# Fitting an antibody to a divergent AAA domain protein

An aspartate sits between an isoleucine and a proline in a loop of our target, the divergent AAA domain protein from Segatella copri. The binder is an antibody Fv, numbered sequentially along each chain.

Target: MDIKKYIGETTEYDKKQEVERRKVKSWLKSVSAFANGTGGCLIFGIADNDTVVGLEDAKGDSEFISQKIKERIDPLPQTLIKIEDIDGKEVLLLHVLAGDDTPYYYIGDGMLETYVRIGNESVVAEATEHK

Starting binder: VH: QVQLVESGGGVVQPGRSLRLSCAASGFTFSSHAMHWVRQAPGKGLEWVAVIFRNEGIKYYADSVKGRFTISRDNSKNTLYLQMNSLRAEDTAVYYCARQMRLKGVPVPAFDIWGQGTMVTVSS VL: DIQMTQSPSTLSASVGDRVTITCRASQSIYNLLAWYQQKPGKAPKLLIYKASILHSGVPLRFSGSGSGTEFTLTISSLQPDDFATYYCQQGRKYFTFGQGTKVEIK

Every structure here, and every gain or loss, is computed rather than measured. Each step mutates the parent, the best design so far, and only improvements are carried forward. The starting binder cannot be placed reliably on the target, so its residues have no contacts to trust.

## The heavy-chain and light-chain loops

Does heavy-chain R101W + light-chain Y94F, in CDR-H3 and CDR-L3, make the association less stable? Yes, it is predicted to. The pair trades a positive charge for a bulky ring and removes a hydroxyl, and the pose remains uncertain.

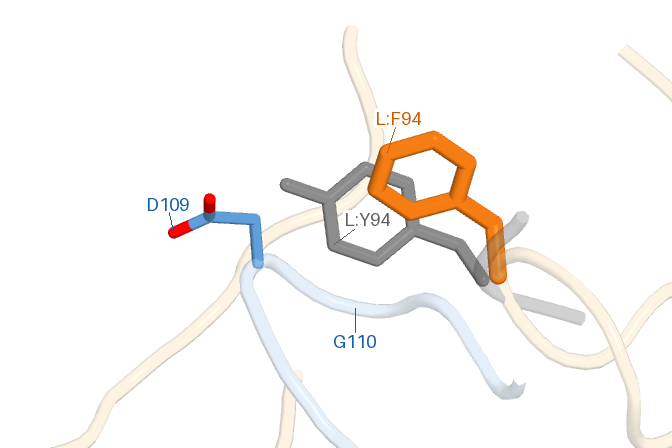
Light-chain Y94F near target D109 and G110, with the old side chain gray, the new one orange and target residues blue. The close-ups each come from a single predicted structure, whose polar contacts are dashed; a bond that most other predictions lack is treated as absent in the text.

Does heavy-chain Y59R + P108G, in CDR-H2 and CDR-H3, weaken or strengthen the association? It weakens it in the model. Glycine may loosen a loop that proline stiffens, but no dependable contacts confirm this.

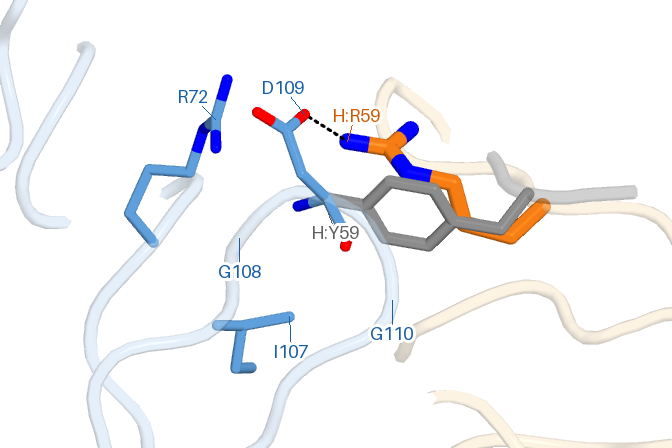
Heavy-chain Y59R near target R72 and I107 to G110.

How does heavy-chain F52R + light-chain K93S, which adds a charge to CDR-H2 and takes one from CDR-L3, alter recognition? Predicted recognition worsens. The binder still has no settled position, and either mutation could be responsible.

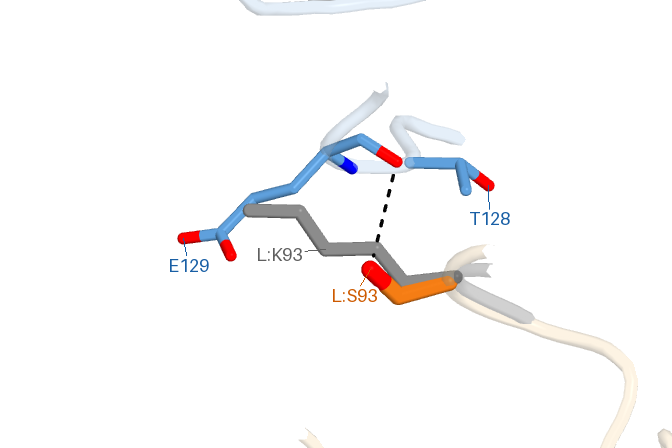
Light-chain K93S near target T128 and E129, with the old binder overlaid on the new pose.

In which direction does heavy-chain F52L + R53Q push binding? Downward, by prediction. CDR-H2 gives up a ring and the neighbouring charge without finding a clear footing.

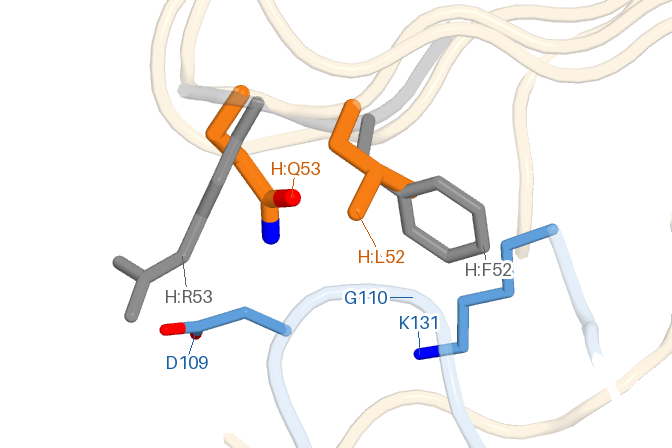
Heavy-chain F52L + R53Q near target D109, G110 and K131, with the old binder overlaid on the new pose.

How does heavy-chain P106G + light-chain I29V, in CDR-H3 and CDR-L1, change affinity? It probably lowers it, according to the model. Both residues shrink and CDR-H3 may become more flexible, though the pose is too doubtful to explain the loss.

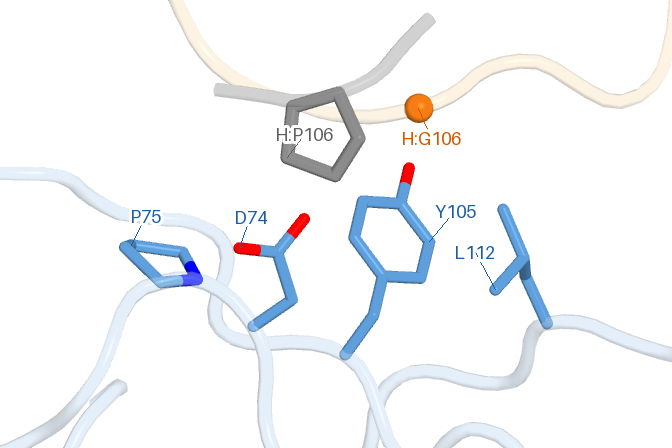
Heavy-chain P106G near target D74, P75, Y105 and L112.

How would heavy-chain R101K + light-chain Y30R change engagement with the target? Modelled engagement weakens. Keeping the CDR-H3 charge while adding another to CDR-L1 yields no reliable interface.

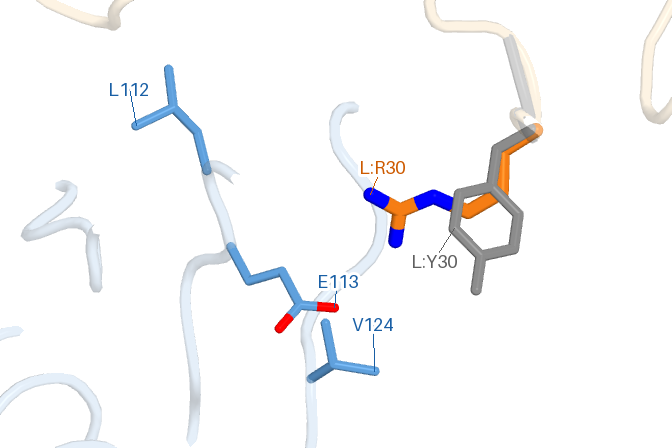
Light-chain Y30R near target L112, E113 and V124, with the old binder overlaid on the new pose.

Does heavy-chain Y59F + light-chain R92F, in CDR-H2 and CDR-L3, destabilise the complex? Yes, computed stability falls. Both positions become more hydrophobic, yet neither finds a definite surface to cover.

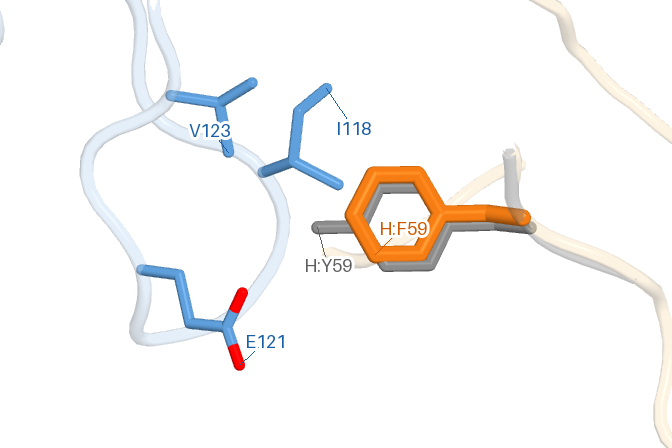
Heavy-chain Y59F near target I118, E121 and V123, with the old binder overlaid on the new pose.

## The heavy-chain side

Does heavy-chain R101K on its own weaken or strengthen the association? The prediction is that it weakens it. Lysine retains the charge with fewer hydrogen-bond donors, but comparing two unplaced binders says little about why it loses.

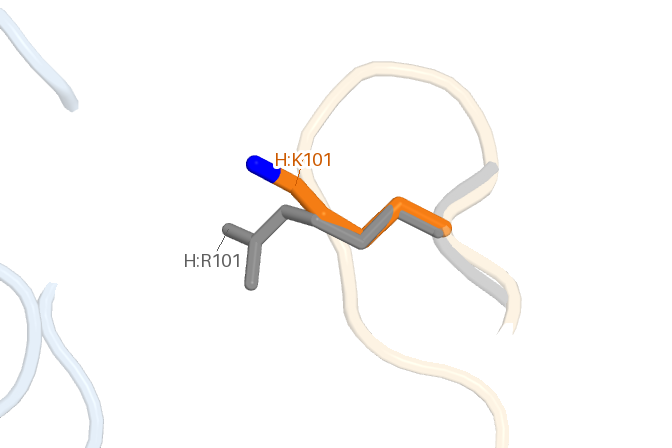
Heavy-chain R101K, with the old binder overlaid on the new pose and no target residue close enough to draw.

How does heavy-chain R53K + P106L alter recognition? It worsens in the model. The CDR-H2 charge survives and CDR-H3 swaps a rigid ring for a branched chain, with placement still unresolved.

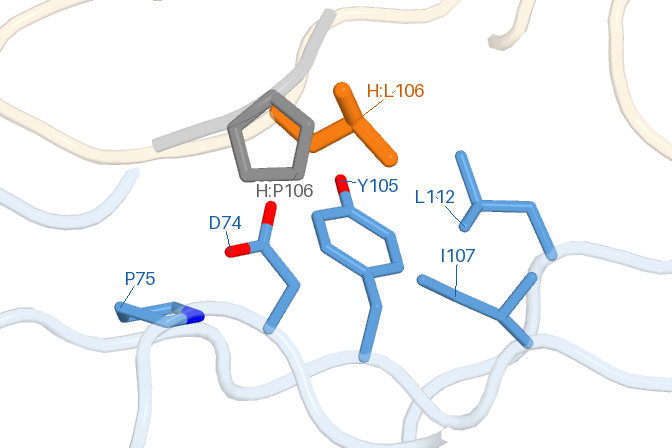
Heavy-chain P106L near target D74, P75, Y105, I107 and L112.

Which way does heavy-chain R53N alone push binding? Predicted binding goes down, again without a trustworthy pose. Arginine's length or shape may matter as well as its charge, since the variants carrying glutamine and lysine also lose, albeit alongside other mutations.

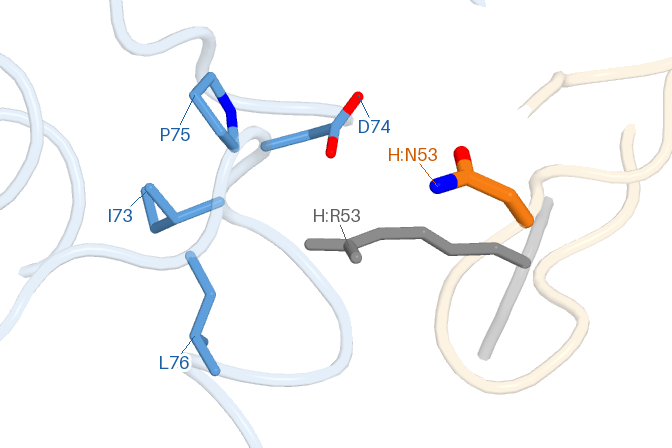
Heavy-chain R53N near target I73, D74, P75 and L76.

How does heavy-chain F52I + Y59I change affinity? It is expected to lower it. CDR-H2 exchanges flat aromatic faces for branched side chains, and no firm contacts emerge. The starting binder remains the parent.

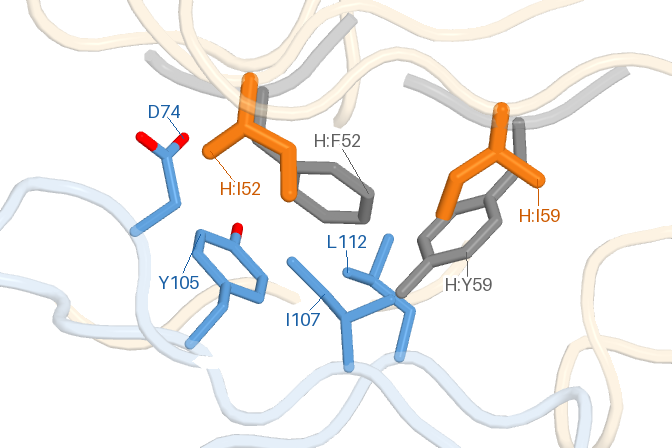
Heavy-chain F52I + Y59I near target D74, Y105, I107 and L112, with the old binder overlaid on the new pose.

## CDR-H2 and CDR-L3

How would heavy-chain I57V + light-chain Y94R, at two positions with no established contacts, change engagement? Predicted engagement strengthens, and a credible pose appears. Heavy-chain V57 grazes target E71, R72 and I107, while light-chain R94 makes a backbone-to-backbone hydrogen bond with target G110. The smaller valine may let CDR-H2 settle, but neither mutation is tested alone. Both enter the parent.

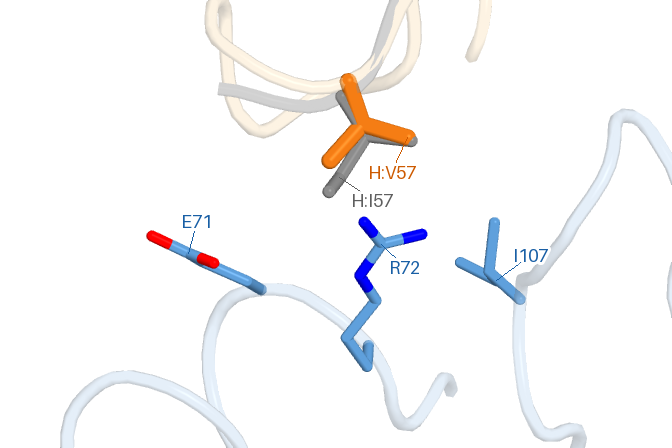
Heavy-chain I57V near target E71, R72 and I107.

In this parent, heavy-chain F52 rests against target I107, and heavy-chain R53 packs against target D74 and forms a salt bridge with it. Does heavy-chain F52Y + R53G make the association less stable? Yes, far less stable by prediction, and the pose becomes unreliable again. Glycine cannot pair with aspartate, and tyrosine brings a hydroxyl to a hydrophobic contact. Either could explain the loss, and both are discarded.

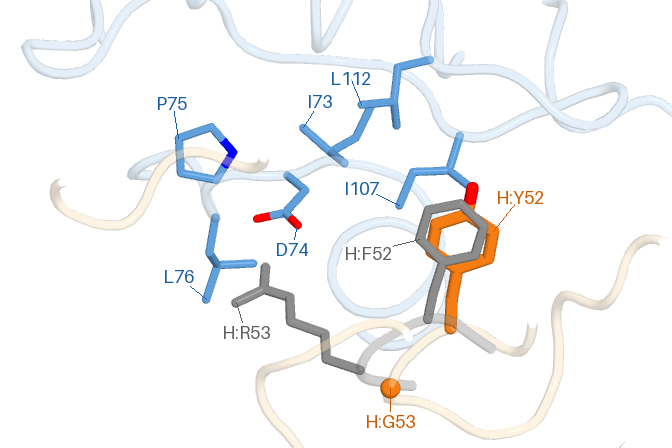
Heavy-chain F52Y + R53G near target I73 to L76, I107 and L112.

## The target's proline loops and helices

Heavy-chain V105, in CDR-H3, lies against target P75, D101 and P103. Does V105S weaken or strengthen the association? It strengthens it in the model. Serine keeps the packing with P75, gives up the rest, and forms a hydrogen bond to the backbone of P103. Even beside prolines, a small polar residue may fit better than a hydrophobic one when a backbone partner is within reach. This single mutation joins the parent.

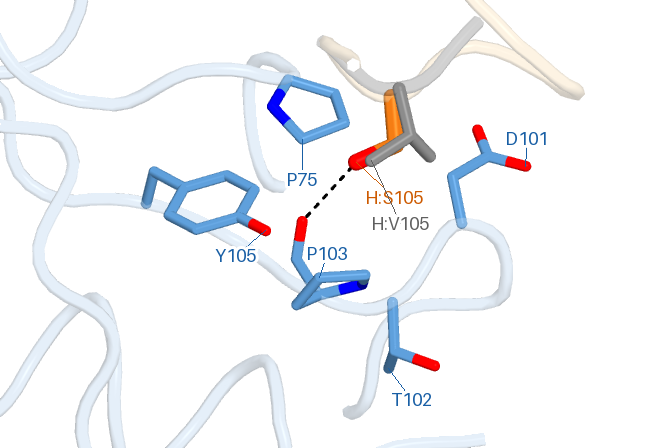
Heavy-chain V105S near target P75, D101, T102, P103 and Y105.

Heavy-chain N54 only brushes target K70, and light-chain L32, in CDR-L1, only brushes target A127. How does heavy-chain N54T + light-chain L32K alter recognition? Computed recognition improves. Heavy-chain T54 packs against target E71. Light-chain K32 hydrogen-bonds to the backbone of target L112, and both packs against target E126 and makes a salt bridge with it. Nearby, light-chain Y30 gains contact with target A127, while light-chain N31 leaves target T128.

Lysine's reach and charge plausibly suit this acidic spot, though threonine may share the credit. Both mutations are kept.

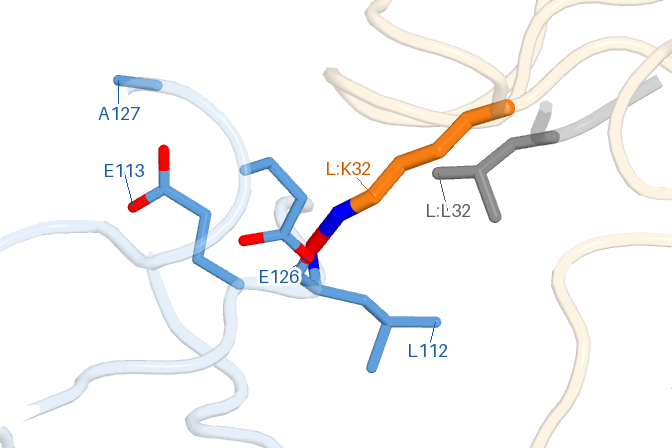
Light-chain L32K near target L112, E113, E126 and A127.

Heavy-chain E55, in CDR-H2, has no lasting contact with the target. In which direction does E55G push binding? Upward, by prediction. Glycine makes no steady contact either, but its neighbour, heavy-chain T54, now packs against target K70. The effect is probably indirect: glycine may ease the loop's turn, or removing the acid may reduce repulsion from target E71 and D74. The parent takes the mutation.

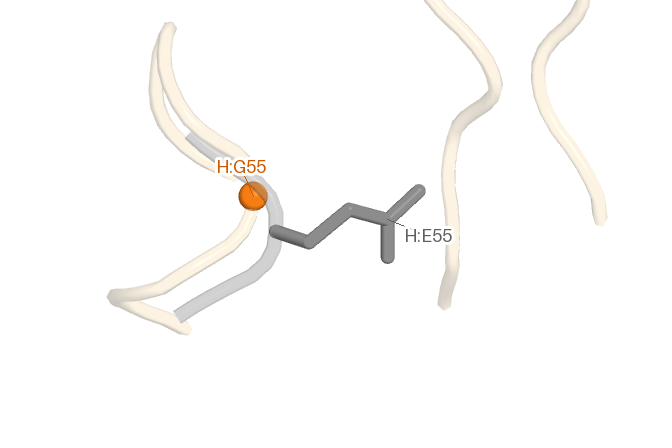
Heavy-chain E55G, with no target residue close enough to draw.

## The aspartate and the strand edge

Heavy-chain R101 forms a salt bridge with target D74, and light-chain R94 lies against target G110, their backbones hydrogen-bonded. How does heavy-chain R101K + light-chain R94Y change affinity? It probably raises it, according to the model. Lysine keeps the salt bridge, and the restored tyrosine keeps both interactions with G110. Heavy-chain F52 and P106 gain packing against target L112, while heavy-chain Y59 loses a hydrogen bond to target R72.

The extra hydrophobic contact may explain the gain, which cannot be assigned to either mutation. R101K alone loses in the starting binder, so its effect may depend on its surroundings. Both mutations are kept.

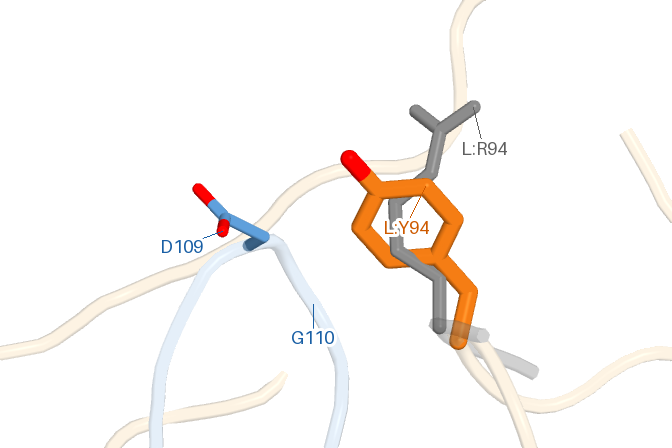
Light-chain R94Y near target D109 and G110.

## What the site asks of a binder

That last variant is the best overall, predicted to be far better than the start and to have a confident interface. It carries heavy-chain N54T + E55G + I57V + R101K + V105S and light-chain L32K, with light-chain position 94 back at tyrosine.

Final binder: VH: QVQLVESGGGVVQPGRSLRLSCAASGFTFSSHAMHWVRQAPGKGLEWVAVIFRTGGVKYYADSVKGRFTISRDNSKNTLYLQMNSLRAEDTAVYYCARQMKLKGSPVPAFDIWGQGTMVTVSS VL: DIQMTQSPSTLSASVGDRVTITCRASQSIYNKLAWYQQKPGKAPKLLIYKASILHSGVPLRFSGSGSGTEFTLTISSLQPDDFATYYCQQGRKYFTFGQGTKVEIK

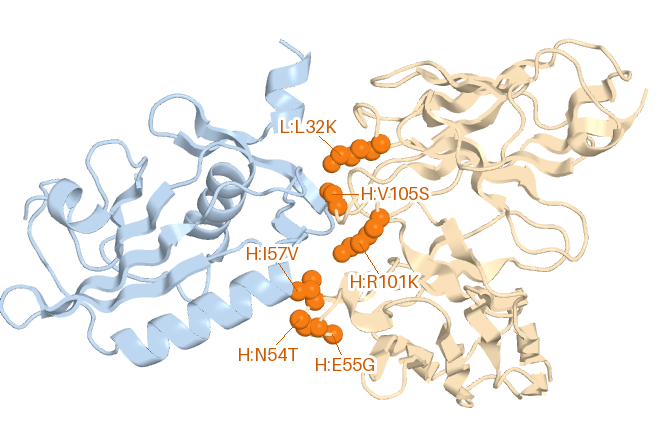
The final complex, with the target pale blue, the binder pale orange and side chains that differ from the start as orange spheres.

The predictions favor positive side chains opposite the target's acids: heavy-chain K101 at D74 and light-chain K32 at E126. Heavy-chain R53 also packs against D74, and in the final model it hydrogen-bonds to the backbone of target K70 and I73.

They favor hydrophobic rings over the target's strands, with heavy-chain F52 on I107 and L112, and heavy-chain P106 on Y105 and L112. Light-chain K93 adds packing against target M111. Along the target helix at K70 to R72, compact heavy-chain T54 and V57 fit, with glycine at position 55 between them.

The target's backbone is also worth reaching. Heavy-chain S105 bonds to it at P103, heavy-chain Y59 at D109, and light-chain K32 at L112. Light-chain position 94 bonds to target G110 through its own backbone, with either arginine or tyrosine.

The predictions disfavor glutamate at heavy-chain position 55 and valine at 105. Every variant replacing heavy-chain F52, R53, Y59 or P106 also fares worse, so these are best left alone, although most of that evidence comes from paired mutations in binders with no reliable pose.